# Nanobody substitutions against ribonuclease VapC

Target, ribonuclease VapC: MTIYYLDTSAALKLLIEEDESEPLAQWLNQTVSHSPDSAGDIALCSSFLLSTELHCAARRRRELDEEAVATLLSGVELVDVSREHLLNAAGDSAGLRSADAIHLTVALDIRSDALLTYDREMRIAARRRGLGVVAPA

Starting nanobody, numbered sequentially along the chain: QVQLQESGGGLVQAGGSLRLSCVASGRHTWLKTRVWFRQAPGKERKFVAAILVNMIDKAESVKGRFTISRDNAKNTVHLQMNSLKPEDTAVYYCHSMMNASPDIYWGKGTQVTVSS

Backbone model:
């Protein structure tokens, strides 16, 4: 199974029209829709932190539709954030913001094949840890 | 500007099928979440199904009976309704939130009537 970890920056491009929104949506549609329904399927994953981030953001930002958030999250496999994840993220030396450090930690823990992100600091941090990066443009 | 137009409603017997369509105009409309709501007389609008890119959410009451899909080339979202029940009788609305605007876009609705 190929695992792509969706971070907040990429999720927001699917929810709000921005420059890379169309290439990202086309890539996702081609990559996930062209996957066989059989073994070797592609999974789009994230942590439950993403759910908190998007729901809270939708309450603050009128351009974020709550139904769109729910629909996006229904298409993403969300993993629990453990105390171990939080402790490991706290030890992160890359200088990431706390949410980003948690996302990277979870992405590494589930052995993601690539991080789907548009955040420059996340891209750099992921590559330093040997995690591939995808940002269709 | 984005415009939404529903079609495909009608009268059908219980157990029958209908296919609703929602055509959208505007840039990158297939990136936007398209949502079907329904409203029975005297009731609040209720969520039916939504699609964002290829991600799908459905109300529990319609799982296994209704399928939402999209035709990106035609900017059209379909709601295939099978095994229809009288309880499915409602006006079905297509909805989308567009761009950075807080404005919500609704179609005019299409009537679905399921007789016993």
């Amino acid at each position: 199974m190929t695992i792509y970890y969706l971070d907040t920056s990429a999720a927001l491009k699917l929810l709000i029209e921005e420059d890379e929104s169309e290439p990202l949506a086309q890539w996702l549609n081609q990559t996930v829709s062209h996957s066989p329904d059989s073994a070797g399927d592609i999974a789009l994953c994230s942590s439950f932190l993403l759910s908190t981030e998007l729901h809270c953001a939708a309450r603050r930002r009128r351009e974020l539709d709550e139904e769109a958030v729910a629909t996006l999250l229904s298409g993403v496999e969300l993993v629990d954030v453990s105390r171990e994840h939080l402790l490991n993220a706290a030890g992160d030396s890359a200088g990431l913001r706390s949410a980003d450090a948690i996302h990277l930690t979870v992405a590494l823990d589930i052995r993601s094949d690539a991080l789907l992100t548009y955040d420059r600091e996340m891209r750099i941090a992921a590559r330093r840890r040997g995690l591939g990066v995808v940002a269709p443009a | 500007q984005v415009q939404l137009q529903e079609s495909g409603g009608g009268l059908v017997q219980a157990g029958g099928s209908l296919r609703l369509s929602c055509v959208a105009s505007g840039r990158h409309t297939w990136l936007k979440t398209r949502v079907w709501f329904r409203q029975a007389p005297g009731k609040e609008r209720k969520f039916v199904a939504a699609i964002l890119v290829n991600m799908i959410d459905k109300a529990e009451s319609v799982k296994g009976r209704f399928t939402i899909s999209r035709d990106n080339a035609k900017n059209t979202v379909h709601l295939q309704m099978n095994s229809l029940k009288p309880e499915d009788t409602a006006v079905y609305y297509c909805h989308s939130m567009m761009n950075a605007s807080p404005d919500i876009y609704w179609g005019k609705g299409t009537q679905v009537t399921v007789s016993s």

All structures and binding outcomes described here are model predictions, not measurements.

## R to F at position 27, A to K at 50, N to R at 99

This variant, with a substitution in each CDR, was predicted to destabilize the complex severely. The nanobody's A50 had rested against target T71, while R27 and N99 only grazed the target near E17. No reliable pose emerged to show the new contacts. Lysine may have been too long for alanine's place, but its effect could not be separated from the others.

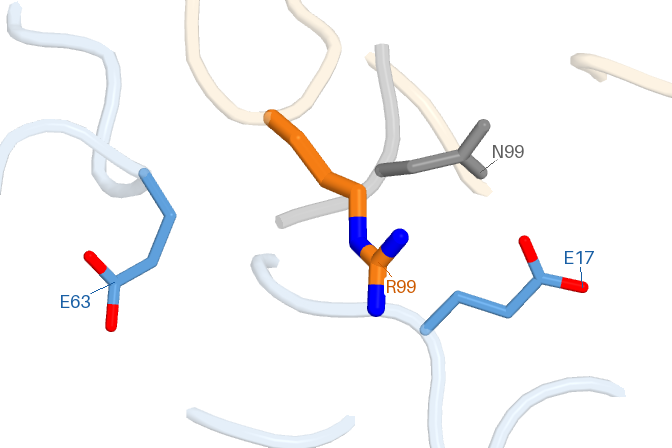
N to R at position 99, overlaid on the earlier pose near E17 and E63, with the old side chain gray, the new one orange and target residues blue. Dashes in these pictures mark polar contacts in a single prediction; the description keeps to bonds found in a majority of the models.

## V to Y at position 35, L to M at 52, P to W at 102

Predicted affinity was far lower than for the starting design. Originally, the nanobody's V35 lay against target E67, L52 against T71 and L72, and P102 against R62. The variant could not be placed with confidence. Putting large rings where compact side chains already met the target may have caused crowding.

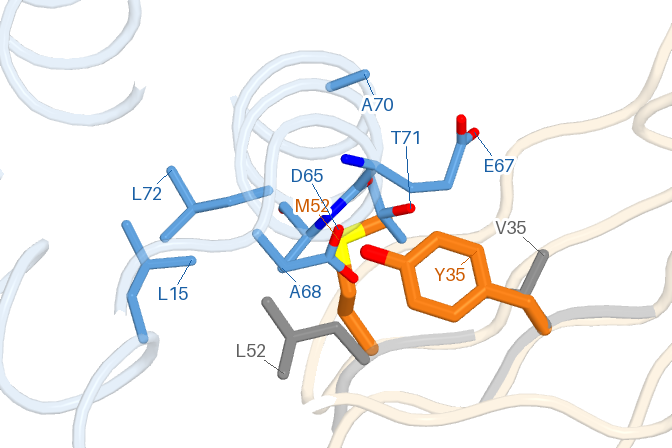
L to M at position 52 and V to Y at 35, overlaid on the earlier pose near target E67, T71 and L72.

## L to P at position 31, T to S at 33, N to F at 99

These substitutions brought a large predicted loss. In CDR1, L31 had covered target S21, E22 and A25, and T33 had met A68, while N99 in CDR3 made little contact. Proline restricts the backbone and could have reshaped CDR1, though without a dependable pose the cause stayed open.

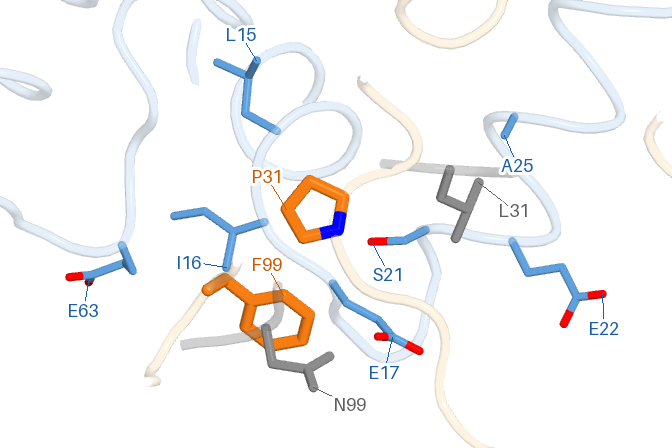
N to F at position 99 and L to P at 31, overlaid on the earlier pose near target E17, S21 and E22.

## I to L at position 51

This CDR2 substitution was predicted to weaken binding. Both side chains only brushed target T71, and the differences lay elsewhere. The nanobody's N99 gained contact with target I16 and E17, but K32 lost its salt bridge to E17, V35 left E67, and N54 lost its hydrogen bond to S33. Moving the side chain's branch point may have shifted how the nanobody sat.

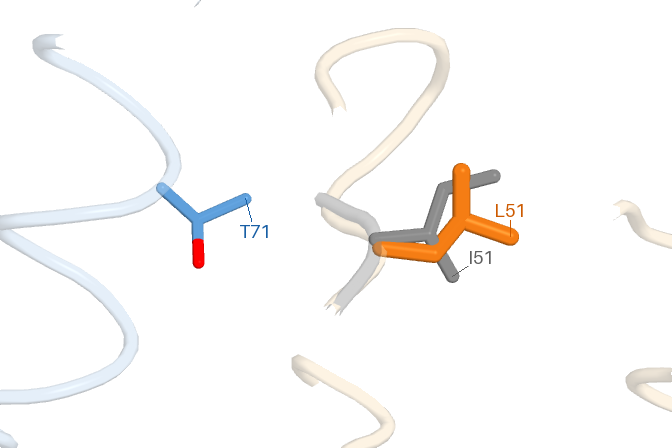
I to L at position 51, beside target T71.

## K to N at position 32

Predicted affinity was higher with this CDR1 substitution, and the variant became the working design. Lysine had formed a salt bridge with target E17, whereas asparagine made no lasting contact. The nanobody's L31 now reached target L14, while P102 came away from R62. An exposed salt bridge often contributes little, and giving this one up may have let CDR1 settle against a hydrophobic residue.

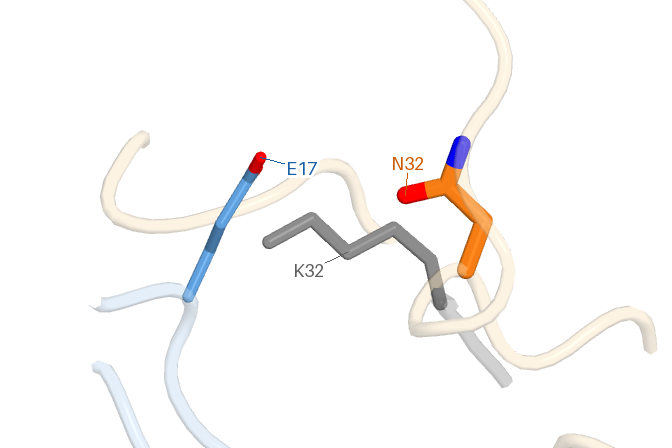
K to N at position 32, beside target E17.

## M to Q at position 55

Against the new working design, this CDR2 substitution was predicted to weaken binding sharply. Methionine had lain across T71, L72 and G75 on a target helix, and the glutamine variant found no reliable pose. The side chains are similar in length, so polarity was the likely problem: burying an amide without hydrogen-bond partners is costly.

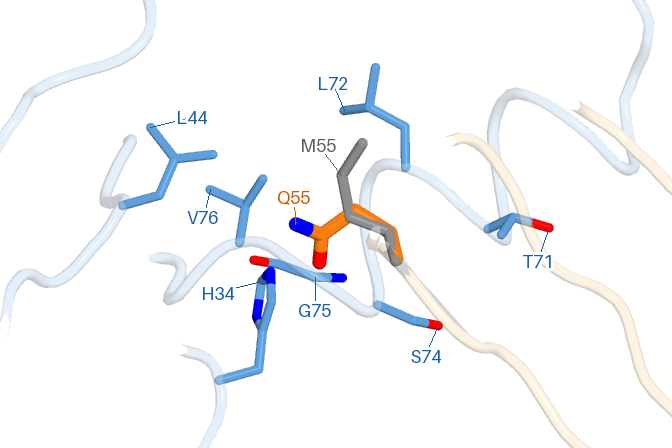
M to Q at position 55, overlaid on the earlier pose near target T71, L72 and G75.

## D to I at position 57

The result was a large predicted loss. In CDR2, aspartate had touched target T71 while sitting close to the likewise negative E67. Isoleucine removed that charge, yet its placement was uncertain. Relieving repulsion was apparently not enough, perhaps because a branched hydrocarbon suited this partly polar surface poorly.

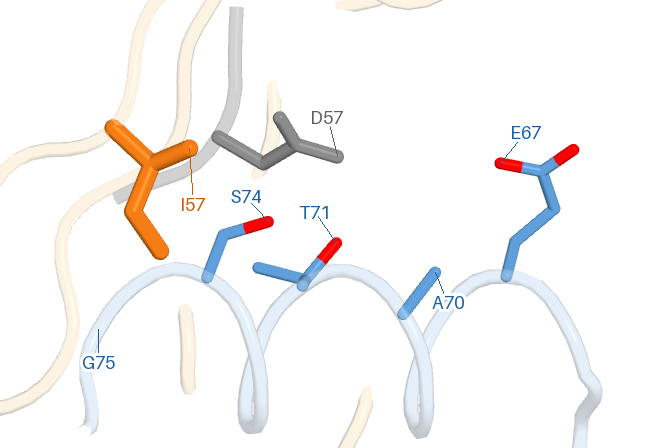
D to I at position 57, near target E67, T71 and S74.

## I to L at position 56

This small CDR2 change was predicted to destabilize the complex greatly. Isoleucine had only skimmed target T71 and S74, and leucine yielded no trustworthy pose. Such light contacts did not explain the loss, although isoleucine may have helped hold the loop's shape.

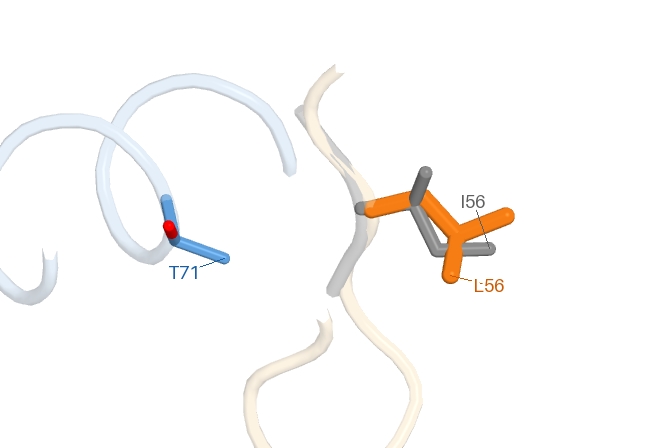
I to L at position 56, overlaid on the earlier pose near target T71.

## L to S at position 31, N to S at 54, I to L at 56

Predicted affinity fell steeply. The nanobody's L31 had contacted target L14, E17 and S21, and N54 had hydrogen-bonded to H34 and the backbone of V32. The new arrangement was unresolved. Serine would offer less surface at both positions, but leucine at 56 had already caused a large predicted loss alone, so neither serine could be judged.

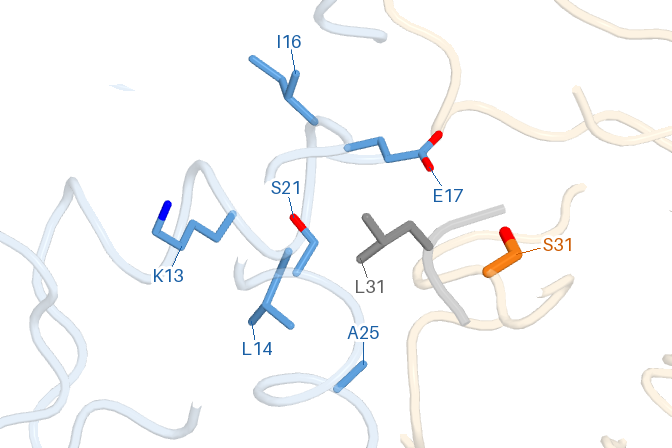
L to S at position 31, near target L14, E17 and S21.

## L to T at position 52

Binding was predicted to be much weaker with this CDR2 substitution. Leucine had nestled against target T71 and L72, and the threonine variant had no convincing pose. Shorter and more polar, threonine probably left that hydrophobic patch poorly covered.

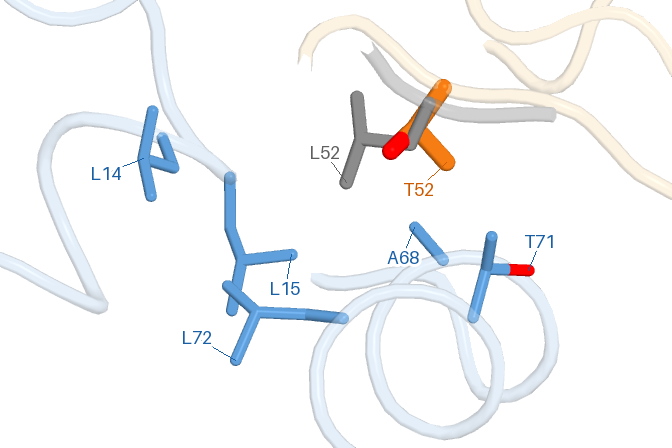
L to T at position 52, overlaid on the earlier pose near target L15, T71 and L72.

## W to Q at position 30, T to D at 33, N to T at 54

Together these produced a large predicted loss. The nanobody's W30 had spread over target A25, Q26 and N29, T33 had touched A68, and N54 had bonded to V32 and H34. No credible pose remained. Losing the broad indole ring or bringing another negative charge to an acidic target could each have contributed.

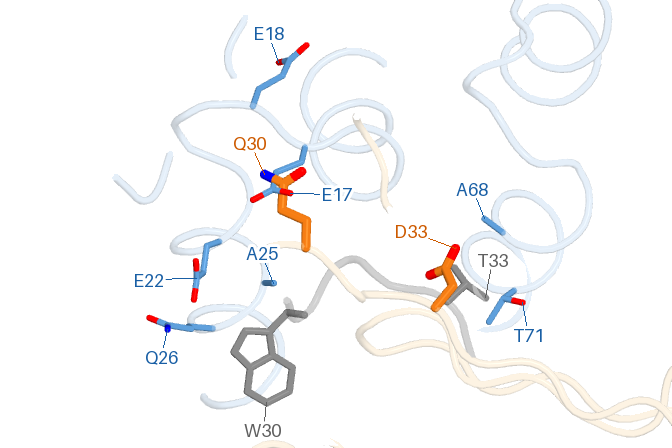
T to D at position 33 and W to Q at 30, overlaid on the earlier pose near target A25, Q26 and A68.

## A to Q at position 50

This substitution at the start of CDR2 was predicted to destabilize the complex substantially. Alanine's methyl group had sat directly against target T71, and the glutamine variant could not be positioned reliably. Along with the earlier variant carrying lysine here, this suggested little room for a long polar side chain.

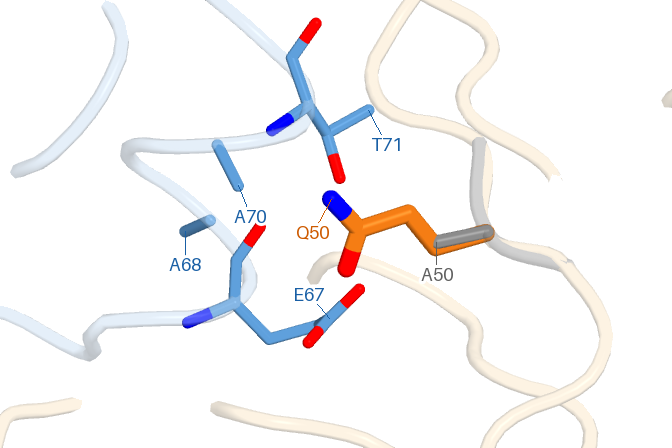
A to Q at position 50, overlaid on the earlier pose near target E67 and T71.

## N to Q at position 54

Predicted affinity was lower after this CDR2 change. Asparagine had lain against target H34 and hydrogen-bonded to both it and the V32 backbone. Glutamine merely grazed L28, N29, V32 and S33. The extra methylene probably carried the same amide group out of bonding position.

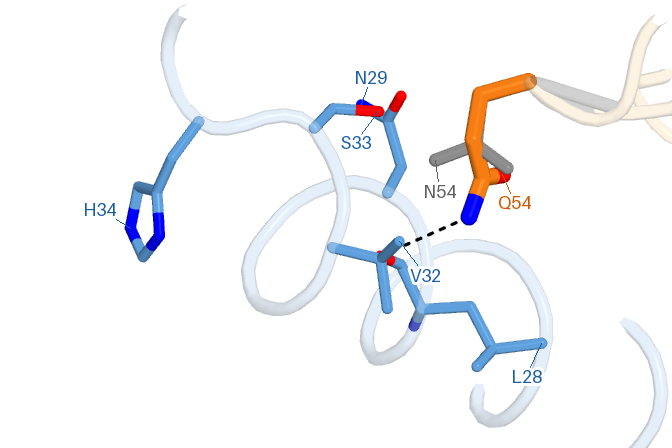
N to Q at position 54, near target V32, S33 and H34.

## D to R at position 57

Reversing this CDR2 charge was predicted to strengthen binding, and the variant became the working design, retaining N32. Where aspartate had faced a like charge, arginine formed a salt bridge with target E67 and lay along A70, T71 and S74. The backbone of the nanobody's I56 gained a hydrogen bond to S74, though M55 lost contact with T71. Unlike isoleucine, arginine offered both reach and a complementary charge, which plausibly explained the difference.

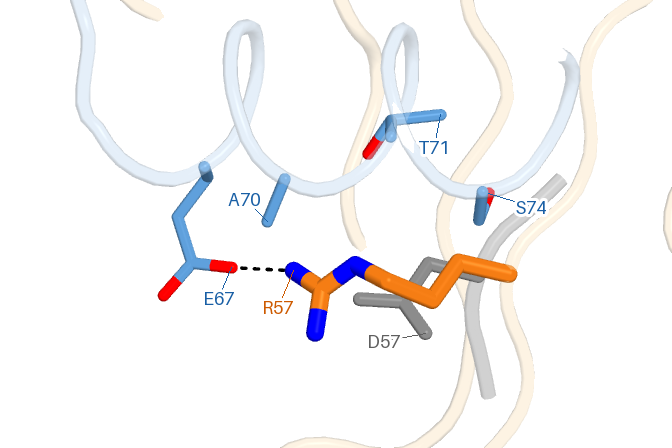
D to R at position 57, near target E67, A70, T71 and S74.

## V to H at position 35, N to S at 54, A to H at 100

Relative to the updated working design, this was a large predicted loss. The nanobody's H35 met target E67 as valine had. N54 had by now settled against target V32, whereas serine only brushed N29, and position 100 traded a faint contact with E63 for one with E17. These modest differences did not account for so large a drop.

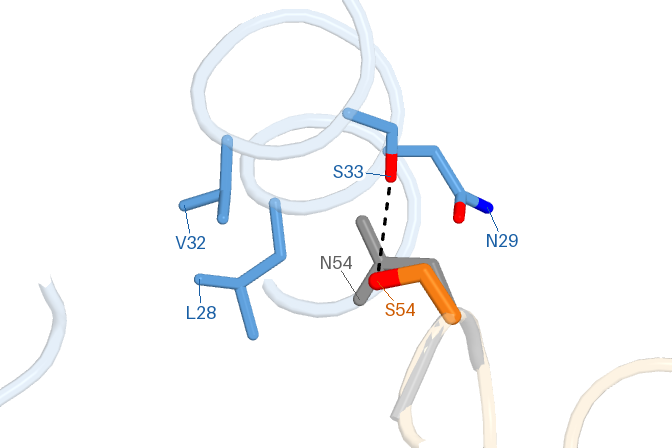
N to S at position 54, near target N29 and V32.

## V to M at position 53, N to D at 54, N to Q at 99

The combination was predicted to weaken binding. The nanobody's M53 extended beyond valine's contact with target A25 to L14 and L28, and D54 exchanged packing on V32 for a hydrogen bond to S33. Q99, like asparagine, stayed marginal. However, a salt bridge that R27 had formed with target E17 in the working design disappeared. The added contacts did not bring a predicted gain, and no single cause stood out.

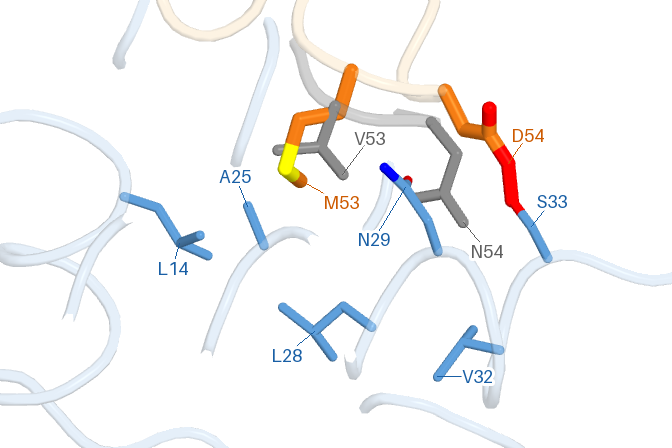
V to M at position 53 and N to D at 54, near target L14, A25, L28 and S33.

## N to P at position 54, N to I at 99, A to S at 100

Predicted affinity was much lower. N54 in CDR2 had rested on target V32, while N99 and A100 in CDR3 made only glancing contacts around E17 and E63. The variant had no dependable pose. Proline may have distorted CDR2, but the CDR3 changes could also have mattered.

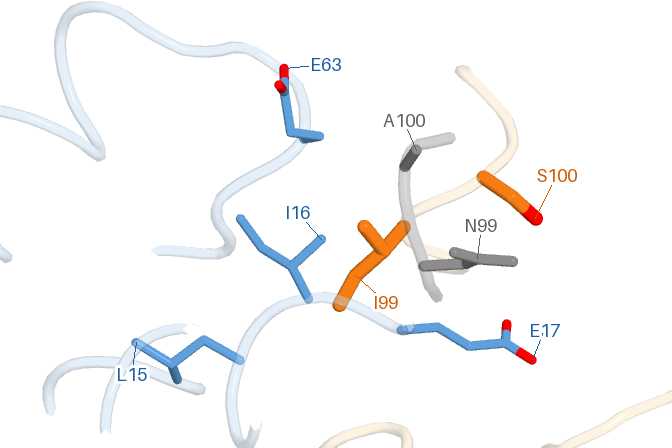
N to I at position 99 and A to S at 100, near target I16, E17 and E63.

## T to A at position 33, L to F at 52, M to F at 55

This variant was predicted to stabilize the complex greatly and became the working design. In CDR1, A33 kept threonine's contact with target A68. In CDR2, F52 retained T71 and L72 and added L14, L15 and A68, while F55 retained L72 and G75 and added L28, L44 and T71.

Elsewhere, the nanobody's W30 gained a hydrogen bond to target E22 and N54 met N29, while R27 lost its salt bridge to E17. The rings probably filled the leucine-rich surface between target helices more completely, although none of the three substitutions was tested alone.

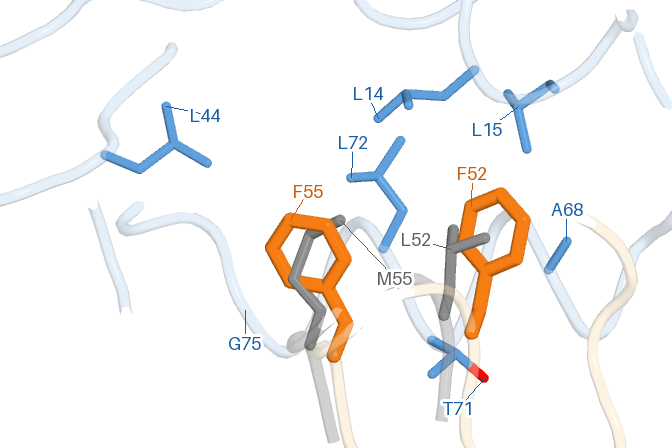
M to F at position 55 and L to F at 52, near target L14, L15, L44 and L72.

## The final design

The last variant was the best overall, with a confidently modelled interface and far higher predicted affinity than the start. It carried N32, A33, F52, F55 and R57.

Final nanobody: QVQLQESGGGLVQAGGSLRLSCVASGRHTWLNARVWFRQAPGKERKFVAAIFVNFIRKAESVKGRFTISRDNAKNTVHLQMNSLKPEDTAVYYCHSMMNASPDIYWGKGTQVTVSS

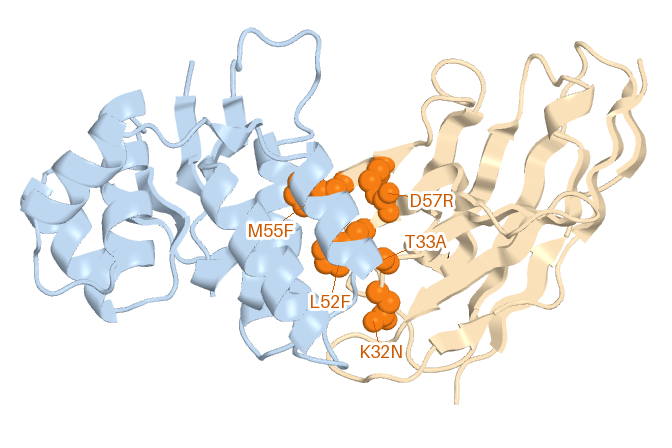
The whole final complex, with the target pale blue, the nanobody pale orange and side chains that differ from the start as orange spheres.

## What VapC wants from a binder

The predictions favor an interface centered on CDR2. Large hydrophobic side chains at nanobody positions 52 and 55, phenylalanines in the best design, covered target L14, L15, L28, L44 and L72. Beside them, position 57 favored a long, positive side chain reaching target E67, and small alanines at 33 and 50 fitted against A68 and T71.

Around that core, the nanobody's W30 and L31 covered the target surface from E17 to N29, with V53 on A25, N54 on N29 and V35 on E67. In CDR3, M97 and P102 met the loop spanning target R62 to D65, and N99 ended up hydrogen-bonded to the backbone of L14, I16 and E17. Salt bridges to E17 appeared dispensable, and position 32 did better with asparagine than lysine.

The predictions argue against polar replacements at 52 and 55, long polar side chains at 50, and aspartate or isoleucine at 57. Even conservative CDR2 changes call for caution, since leucine at 51 or 56 and glutamine at 54 each lowered predicted affinity.